# Antibody mutations against a NusG-like domain

The target was a NusG-like N-terminal domain-containing protein from Alphaproteobacteria.

Target sequence: MVVSSDTSKWYVVHCHSGFEKKVADAIMDEAKKVELEDFINEVSVPTQAVVEVRRGVRVNSEKKFFPGYVLVKMVMNDDTWHLVRDIPKVSNF

Starting antibody Fv, numbered sequentially along each chain: VH: QVQLVQSGAEVKKPGSSVKVSCKASGYTFTDDNINWVRQAPGQGLEWMGWIDPDDGTAYYNPKFKGRVTITADKSTSTAYMELSSLRSEDTAVYYCARDDFYGGGVYWGQGTTVTVSS VL: DIVMTQSPDSLAVSLGERATINCRSSQSLGGDFAPLSLEWYQQKPGQPPKLLIYKLSNRASGVPDRFSGSGSGTDFTLTISSLQAEDVAVYYCFHLGVDTYTFGGGTKVEIK

Predicted complex (target, then binder):
């Protein structure tokens, strides 16, 4: 393994609309299966919480959904690149 | 085996609404999105939107500008597409389709003919 | 929104000859990857569409080897290497976008 100088960075993975959660789960599952967990640190489906304040108390609001976006914190190399590229419904990296 | 069975043909007047059903079987209904696609007579295919039946999240083609509502009922494994304020140009065959995450397979319903005439 | 433009609108090909169907996107579909968001559908009269090609060039289950897909950037091609009688249909390209999905206008293939 030759990754001691490499750093993890955030990458945007584009997928077909509606598959964001499945793509995120599949990236992590495949990384575990092929022993690349150390190089794929975090996968996130971006949302934005909308918070209201009523009578000085925060109340929960609905999260906004960003179709087609999956965020991956990983070390970029040939193995991690192919892992993500081969996930079903991934359209771009 | 995956099957999507749609409700029967409908004849509607302009300004009314139609609700087409799509009953799924042969897979876990909440595992995959249901898409709706329509095709006017002699015309091409037009994507209308999808729904995630697991959490009810739906996403729509902006061309329908809030006239379309897509829903799902987990207890009956059935997706619905409702189109409101019908016009004659909404006359079409309406399809539901399931896109399998892992495979190169897309499974289509048989289609529902909706005719909008005065 | 991305527009998918197919050509020709119709195509007549002799049995056993090559049929070539083109699809052009209004924007490049690929970054550093081949455009993995492009599919091809076949539709016969009175039937729902049937997936032929996904991820640009992968044949769906049960699709004969004579069907192949290729392309890059904005230009994509479905090729039927040796047309058979059962291939008479309308063919659609389809882009699975990050927000919306878009069909091409269709290409009708007939026997000459």
């Amino acid at each position: 393994m030759v990754v001691s100088s490499d750093t993890s960075k955030w990458y945007v993975v584009h997928c077909h609309s509606g598959f964001e959660k499945k793509v995120a789960d599949a990236i992590m599952d495949e990384a575990k299966k092929v022993e690349l967990e150390d190089f794929i640190n975090e996968v996130s489906v971006p949302t934005q919480a909308v918070v209201e304040v009523r009578r000085g108390v925060r109340v929960n609001s609905e999260k906004k959904f960003f179709p087609g976006y999956v965020l991956v914190k990983m070390v970029m190399n040939d193995d991690t690149w192919h892992l993500v590229r081969d996930i079903p419904k991934v359209s771009n990296f | 085996q995956v099957q999507l069975v749609q409700s029967g043909a409908e004849v509607k007047k302009p300004g009314s609404s139609v609700k087409v059903s799509c009953k799924a079987s042969g897979y876990t209904f909440t595992d995959d999105n249901i898409n709706w696609v329509r095709q006017a007579p002699g015309q091409g295919l037009e994507w209308m939107g999808w729904i995630d039946p697991d959490d009810g999240t739906a996403y729509y083609n902006p061309k329908f500008k809030g006239r379309v509502t897509i829903t799902a009922d987990k207890s009956t494994s059935t997706a619905y597409m409702e189109l409101s304020s019908l016009r004659s140009e909404d006359t079409a065959v309406y399809y539901c389709a399931r896109d399998d995450f892992y495979g190169g397979g897309v499974y289509w319903g048989q289609g529902t003919t909706v005719t909008v005439s005065s | 929104d991305i527009v998918m433009t197919q050509s020709p609108d119709s195509l007549a090909v002799s049995l056993g000859e090559r049929a070539t169907i083109n699809c052009r996107s209004s924007q490049s579909l690929g970054g550093d990857f081949a455009p993995l968001s492009l599919e091809w559908y076949q539709q016969k009269p009175g039937q729902p569409p049937k997936l032929l090609i996904y991820k640009l060039s992968n044949r769906a289950s049960g699709v004969p080897d004579r069907f192949s897909g290729s392309g890059s950037g904005t230009d994509f091609t479905l090729t039927i290497s040796s047309l058979q009688a059962e291939d008479v249909a309308v063919y659609y390209c389809f882009h699975l976008g990050v927000d919306t999905y878009t069909f091409g206008g269709g290409t009708k293939v007939e026997i000459k």

All structures and effects described here were computed, and none was confirmed by experiment.

## 1. Light-chain F33K/T100I

Phe33, in CDR-L1, lay against target Trp81, Arg85, Asn92 and Phe93, while Thr100 had no steady contact. The pair was computed to be favorable, and this candidate became the incumbent. Lys33 hydrogen-bonded to the target's Arg85 backbone, and neighboring light-chain Asp32 gained a salt bridge with that arginine. Ile100 made no lasting contact. The new polar links may explain the gain, though neither mutation was tested alone.

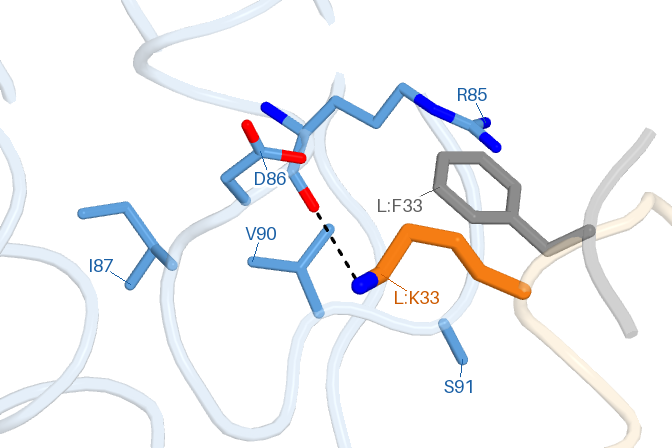
Light-chain F33K near target Arg85 and Ser91, with the old side chain gray, the new one orange and target residues blue. The close-ups each come from a single predicted structure, whose polar contacts are dashed; the text counts only contacts that most of the models share.

## 2. Light-chain L36I

Leu36, also in CDR-L1, only grazed target His16. The predicted effect was negative. Ile36 found no steady partner, and light-chain Asp32 lost its salt bridge to target Arg85. Branching nearer the backbone may have disturbed the loop.

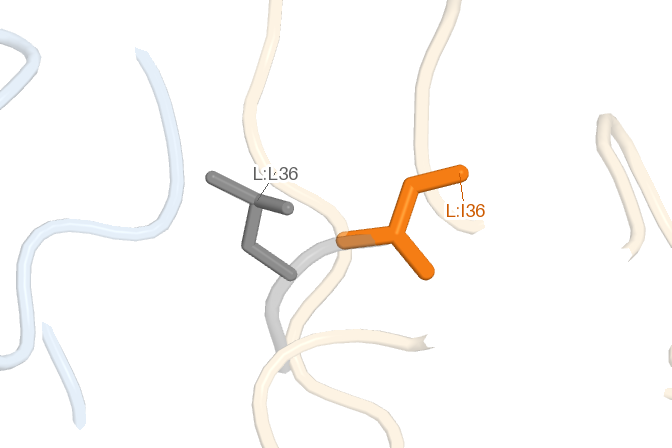
Light-chain L36I, with no target residue near enough to draw.

## 3. Heavy-chain Y59P

Tyr59, in CDR-H2, rested on target Pro67. Proline was computed to be strongly unfavorable. It made no steady contact, the antibody shifted, and heavy-chain Trp50 lost its hydrogen bond to target Ser17 and its contact with Phe65. Tyr59 may have helped position that tryptophan.

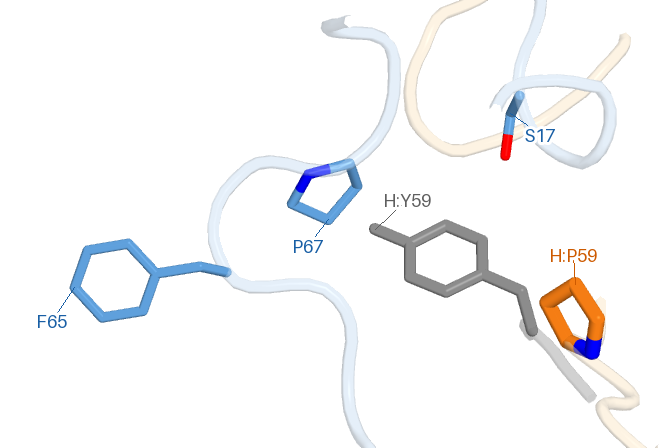
Heavy-chain Y59P with target Ser17, Phe65 and Pro67.

## 4. Heavy-chain Y102K and light-chain L96T

Tyr102 in CDR-H3 leaned on target Pro88, and Leu96 in CDR-L3 on target His16. Together, the mutations had a negative predicted effect. Thr96 added a hydrogen bond to His16, but Lys102 hardly reached Pro88. Aromatic rings sit well against proline, so that loss perhaps outweighed the new bond.

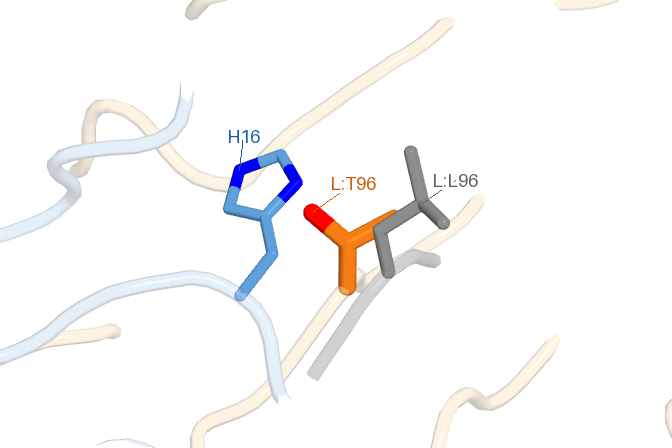
Light-chain L96T beside target His16.

## 5. Heavy-chain D55E/F101L

Asp55 formed a salt bridge with target Lys21, while Phe101 in CDR-H3 nestled among target Phe19, Lys22, Val23, Ala26, Pro88 and Lys89. This candidate was computed to be very unfavorable, and its complex could not be modelled reliably. Leucine may have filled the pocket poorly, but the longer Glu55 could also have contributed.

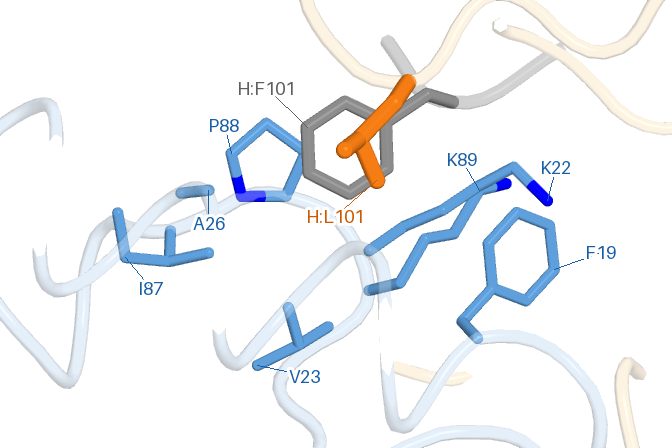
Heavy-chain F101L with target Phe19, Val23 and Pro88.

## 6. Heavy-chain W50S/D100E

Trp50, in CDR-H2, hydrogen-bonded to target Ser17 and also covered Gly18 and Phe65. Asp100 bonded through its backbone to target Lys89. The predicted effect was positive, making this the new incumbent. Glu100 kept the backbone bond, while Ser50 had no steady contact. Heavy-chain Asn33, Asp52 and Tyr59 gained contacts with target Phe19, Lys22 and Gly18, respectively. Removing the bulky ring may have let them settle closer, although Glu100's share is unknown.

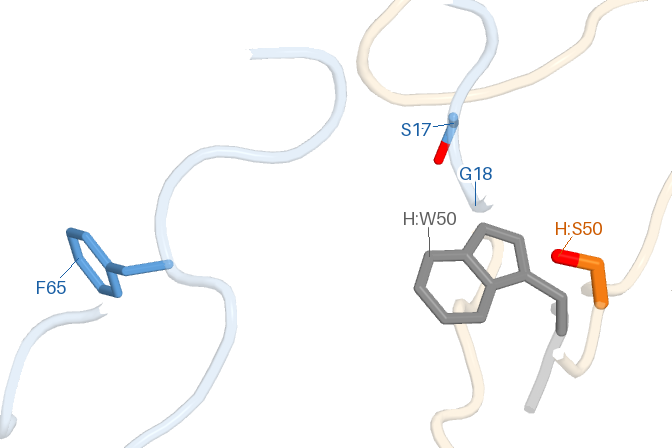
Heavy-chain W50S with target Ser17, Gly18 and Phe65.

## 7. Heavy-chain D31P and light-chain L96M

Asp31, in CDR-H1, just brushed target Lys22, and Leu96 met target His16. The combination was computed to be markedly unfavorable. Pro31 gained a backbone hydrogen bond to Lys22, and Met96 stayed against His16. However, heavy-chain Asp54 lost its salt bridge to target Lys21, and light-chain Asp99 its bond to target Ser17. These indirect losses may have mattered more than the local gain.

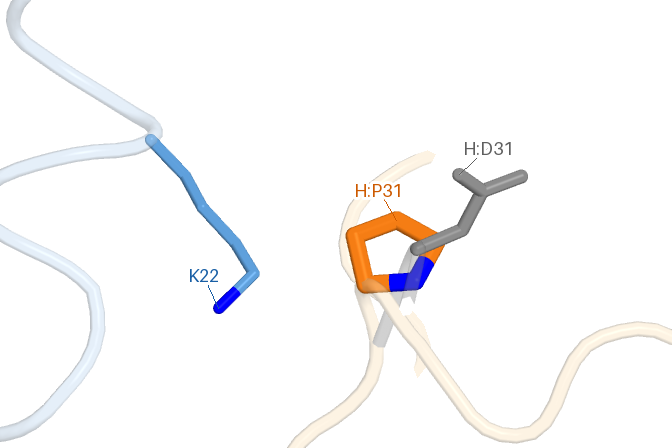
Heavy-chain D31P beside target Lys22.

## 8. Heavy-chain F101D

Phe101 still occupied the pocket between the target's Lys22–Ala26 helical stretch and its Pro88 loop. Aspartate's predicted effect was strongly negative, leaving no trustworthy pose. Despite the nearby lysines, a small charged group probably could not replace a ring in this largely nonpolar site.

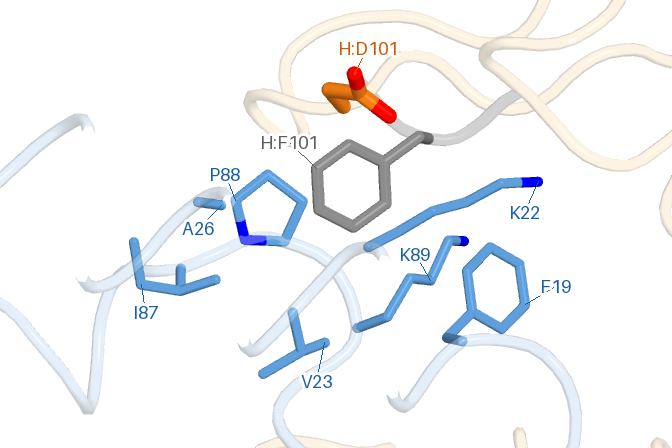
Heavy-chain F101D with target Phe19, Lys22, Pro88 and Lys89.

## 9. Heavy-chain D52H and light-chain S37Y

Asp52 made a salt bridge with target Lys22, and Ser37 touched target His16. The pair was computed to be highly unfavorable. Tyr37 spread across the target's Lys89–Ser91 loop, but His52 met only target Gly18, and heavy-chain Asp54 parted from target Lys21. The extra surface apparently could not offset the lost charge pairing.

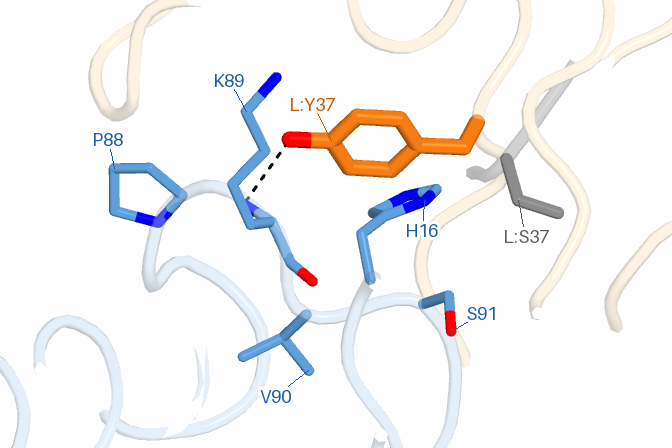
Light-chain S37Y with target His16, Lys89, Val90 and Ser91.

## 10. Heavy-chain F101I and light-chain Y101N

Heavy-chain Phe101 filled its pocket, while light-chain Tyr101 lay over target His16 and Ser17, bonding to the latter's backbone. The predicted effect was severely negative, and no dependable complex emerged. Two well-placed aromatic rings disappeared together, so either loss could have been responsible.

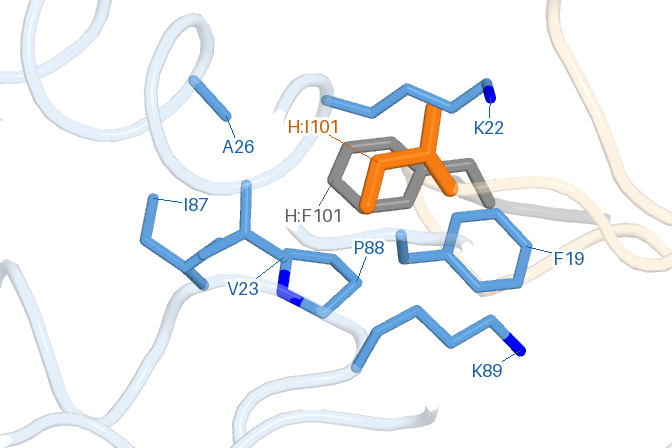
Heavy-chain F101I with target Phe19, Val23 and Pro88.

## 11. Heavy-chain N33L

Asn33, in CDR-H1, touched target Phe19 and hydrogen-bonded to the target's Lys22 and Gly18 backbone. Leucine was computed to be unfavorable. It contacted Gly18 and Phe19 without those bonds, the pose moved, and heavy-chain Asp52 and Asp54 lost their salt bridges. The amide had probably held this region in register.

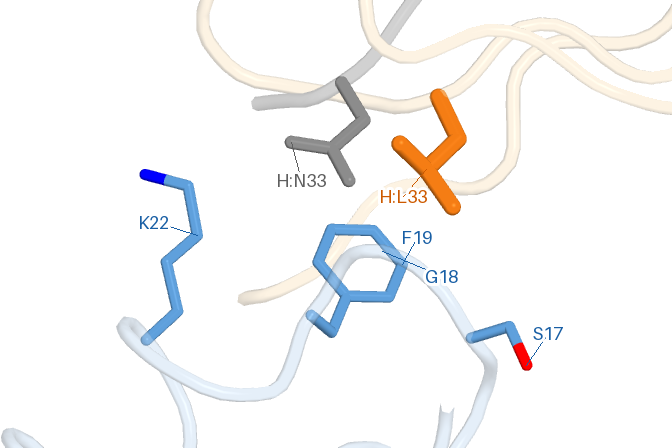
Heavy-chain N33L with target Gly18, Phe19 and Lys22.

## 12. Light-chain L96F/D99A

Leu96 adjoined target His16, and Asp99 bonded through its backbone to target Ser17. Here the predicted effect was negative. Phe96 additionally reached target Ser91, but Ala99 lost steady contact, and heavy-chain Asp52 and Asp54 lost their salt bridges. Since alanine retains the same backbone groups, the lost bond suggests that CDR-L3 had moved.

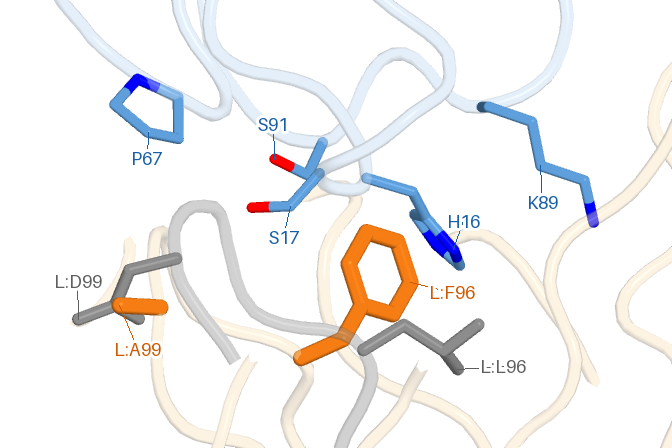
Light-chain L96F/D99A with target His16, Ser17 and Ser91.

## 13. Heavy-chain D32T/F101V

Asp32 had only marginal contact with target Lys22, whereas Phe101 sat in the pocket beside target Phe19. This candidate was computed to be strongly unfavorable, with no credible placement on the target. Thr32's role was unresolved, but valine, like the other replacements, plausibly lacked the ring's size and flat shape.

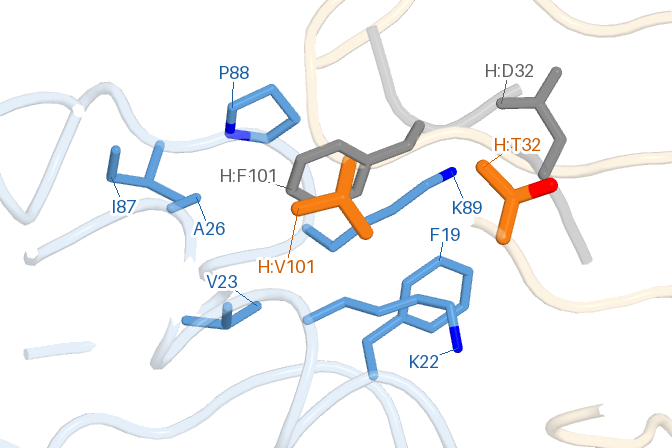
Heavy-chain D32T/F101V with target Phe19, Lys22 and Pro88.

## 14. Heavy-chain Y59P

In the current incumbent, Tyr59 touched target Gly18 and hydrogen-bonded to target Glu20 and Lys64. Proline's predicted effect was positive, and this candidate became the incumbent. Pro59 settled against target Ser17 and Gly18, while heavy-chain Thr57 gained a hydrogen bond to Lys64. The same mutation had been strongly unfavorable before W50S/D100E, perhaps because proline could approach this target loop only once Trp50 was gone.

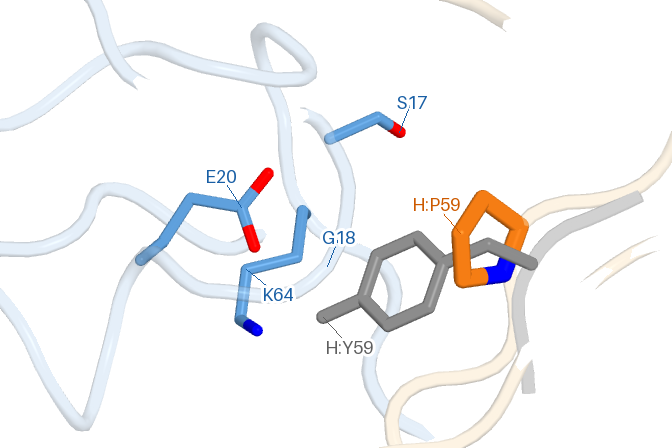
Heavy-chain Y59P with target Ser17, Gly18, Glu20 and Lys64.

## 15. Heavy-chain D99N

Asp99, in CDR-H3, contacted target Phe19 and formed a salt bridge with target Lys89. The predicted effect was essentially neutral, so the incumbent stayed. Asn99 kept the Phe19 contact and hydrogen-bonded to Lys89, suggesting that shape and polarity mattered more here than charge.

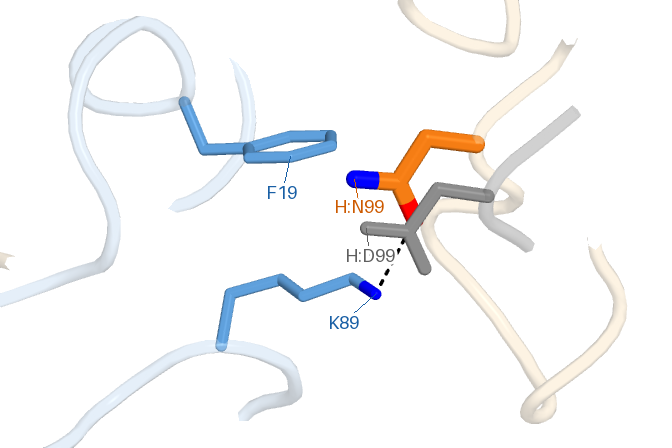
Heavy-chain D99N with target Phe19 and Lys89.

## What the target favors

The best design, candidate 14, combined light-chain F33K/T100I with heavy-chain W50S/Y59P/D100E. Its interface was confidently modelled and was computed to be far more favorable than the starting one.

Final sequence: VH: QVQLVQSGAEVKKPGSSVKVSCKASGYTFTDDNINWVRQAPGQGLEWMGSIDPDDGTAPYNPKFKGRVTITADKSTSTAYMELSSLRSEDTAVYYCARDEFYGGGVYWGQGTTVTVSS VL: DIVMTQSPDSLAVSLGERATINCRSSQSLGGDKAPLSLEWYQQKPGQPPKLLIYKLSNRASGVPDRFSGSGSGTDFTLTISSLQAEDVAVYYCFHLGVDIYTFGGGTKVEIK

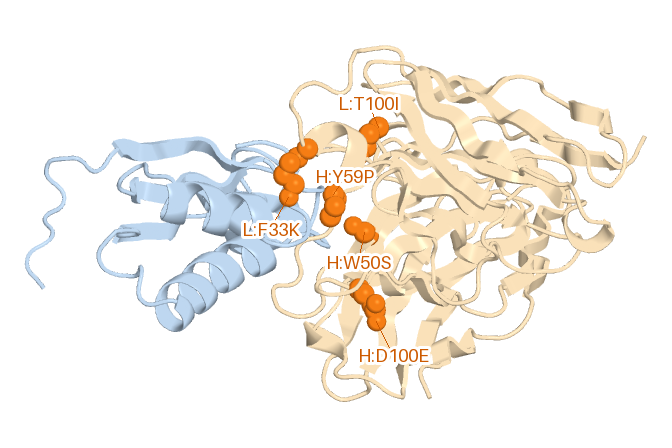
The final complex, with the target pale blue, the antibody pale orange and mutated side chains as orange spheres.

The predictions favored phenylalanine at heavy-chain 101, filling the target's Phe19/Val23/Pro88 pocket. They also favored hydrogen-bonding Asn33 on that chain and, less certainly, an aromatic Tyr102 and CDR-H2 aspartates facing target Lys21, Lys22 and Lys64. Heavy-chain 99 accepted either acid or amide. Against target Ser17 and Gly18, compact heavy-chain Ser50 and Pro59 worked together.

On the light chain, the preferred arrangement placed Asp32 and Lys33 at target Arg85, retained Leu36, and held Leu96, Tyr101 and the CDR-L3 backbone against target His16 and Ser17.

The predictions argued against shrinking or charging heavy-chain Phe101, introducing Pro59 while Trp50 remained, and adding bulk at the expense of established hydrogen bonds and salt bridges.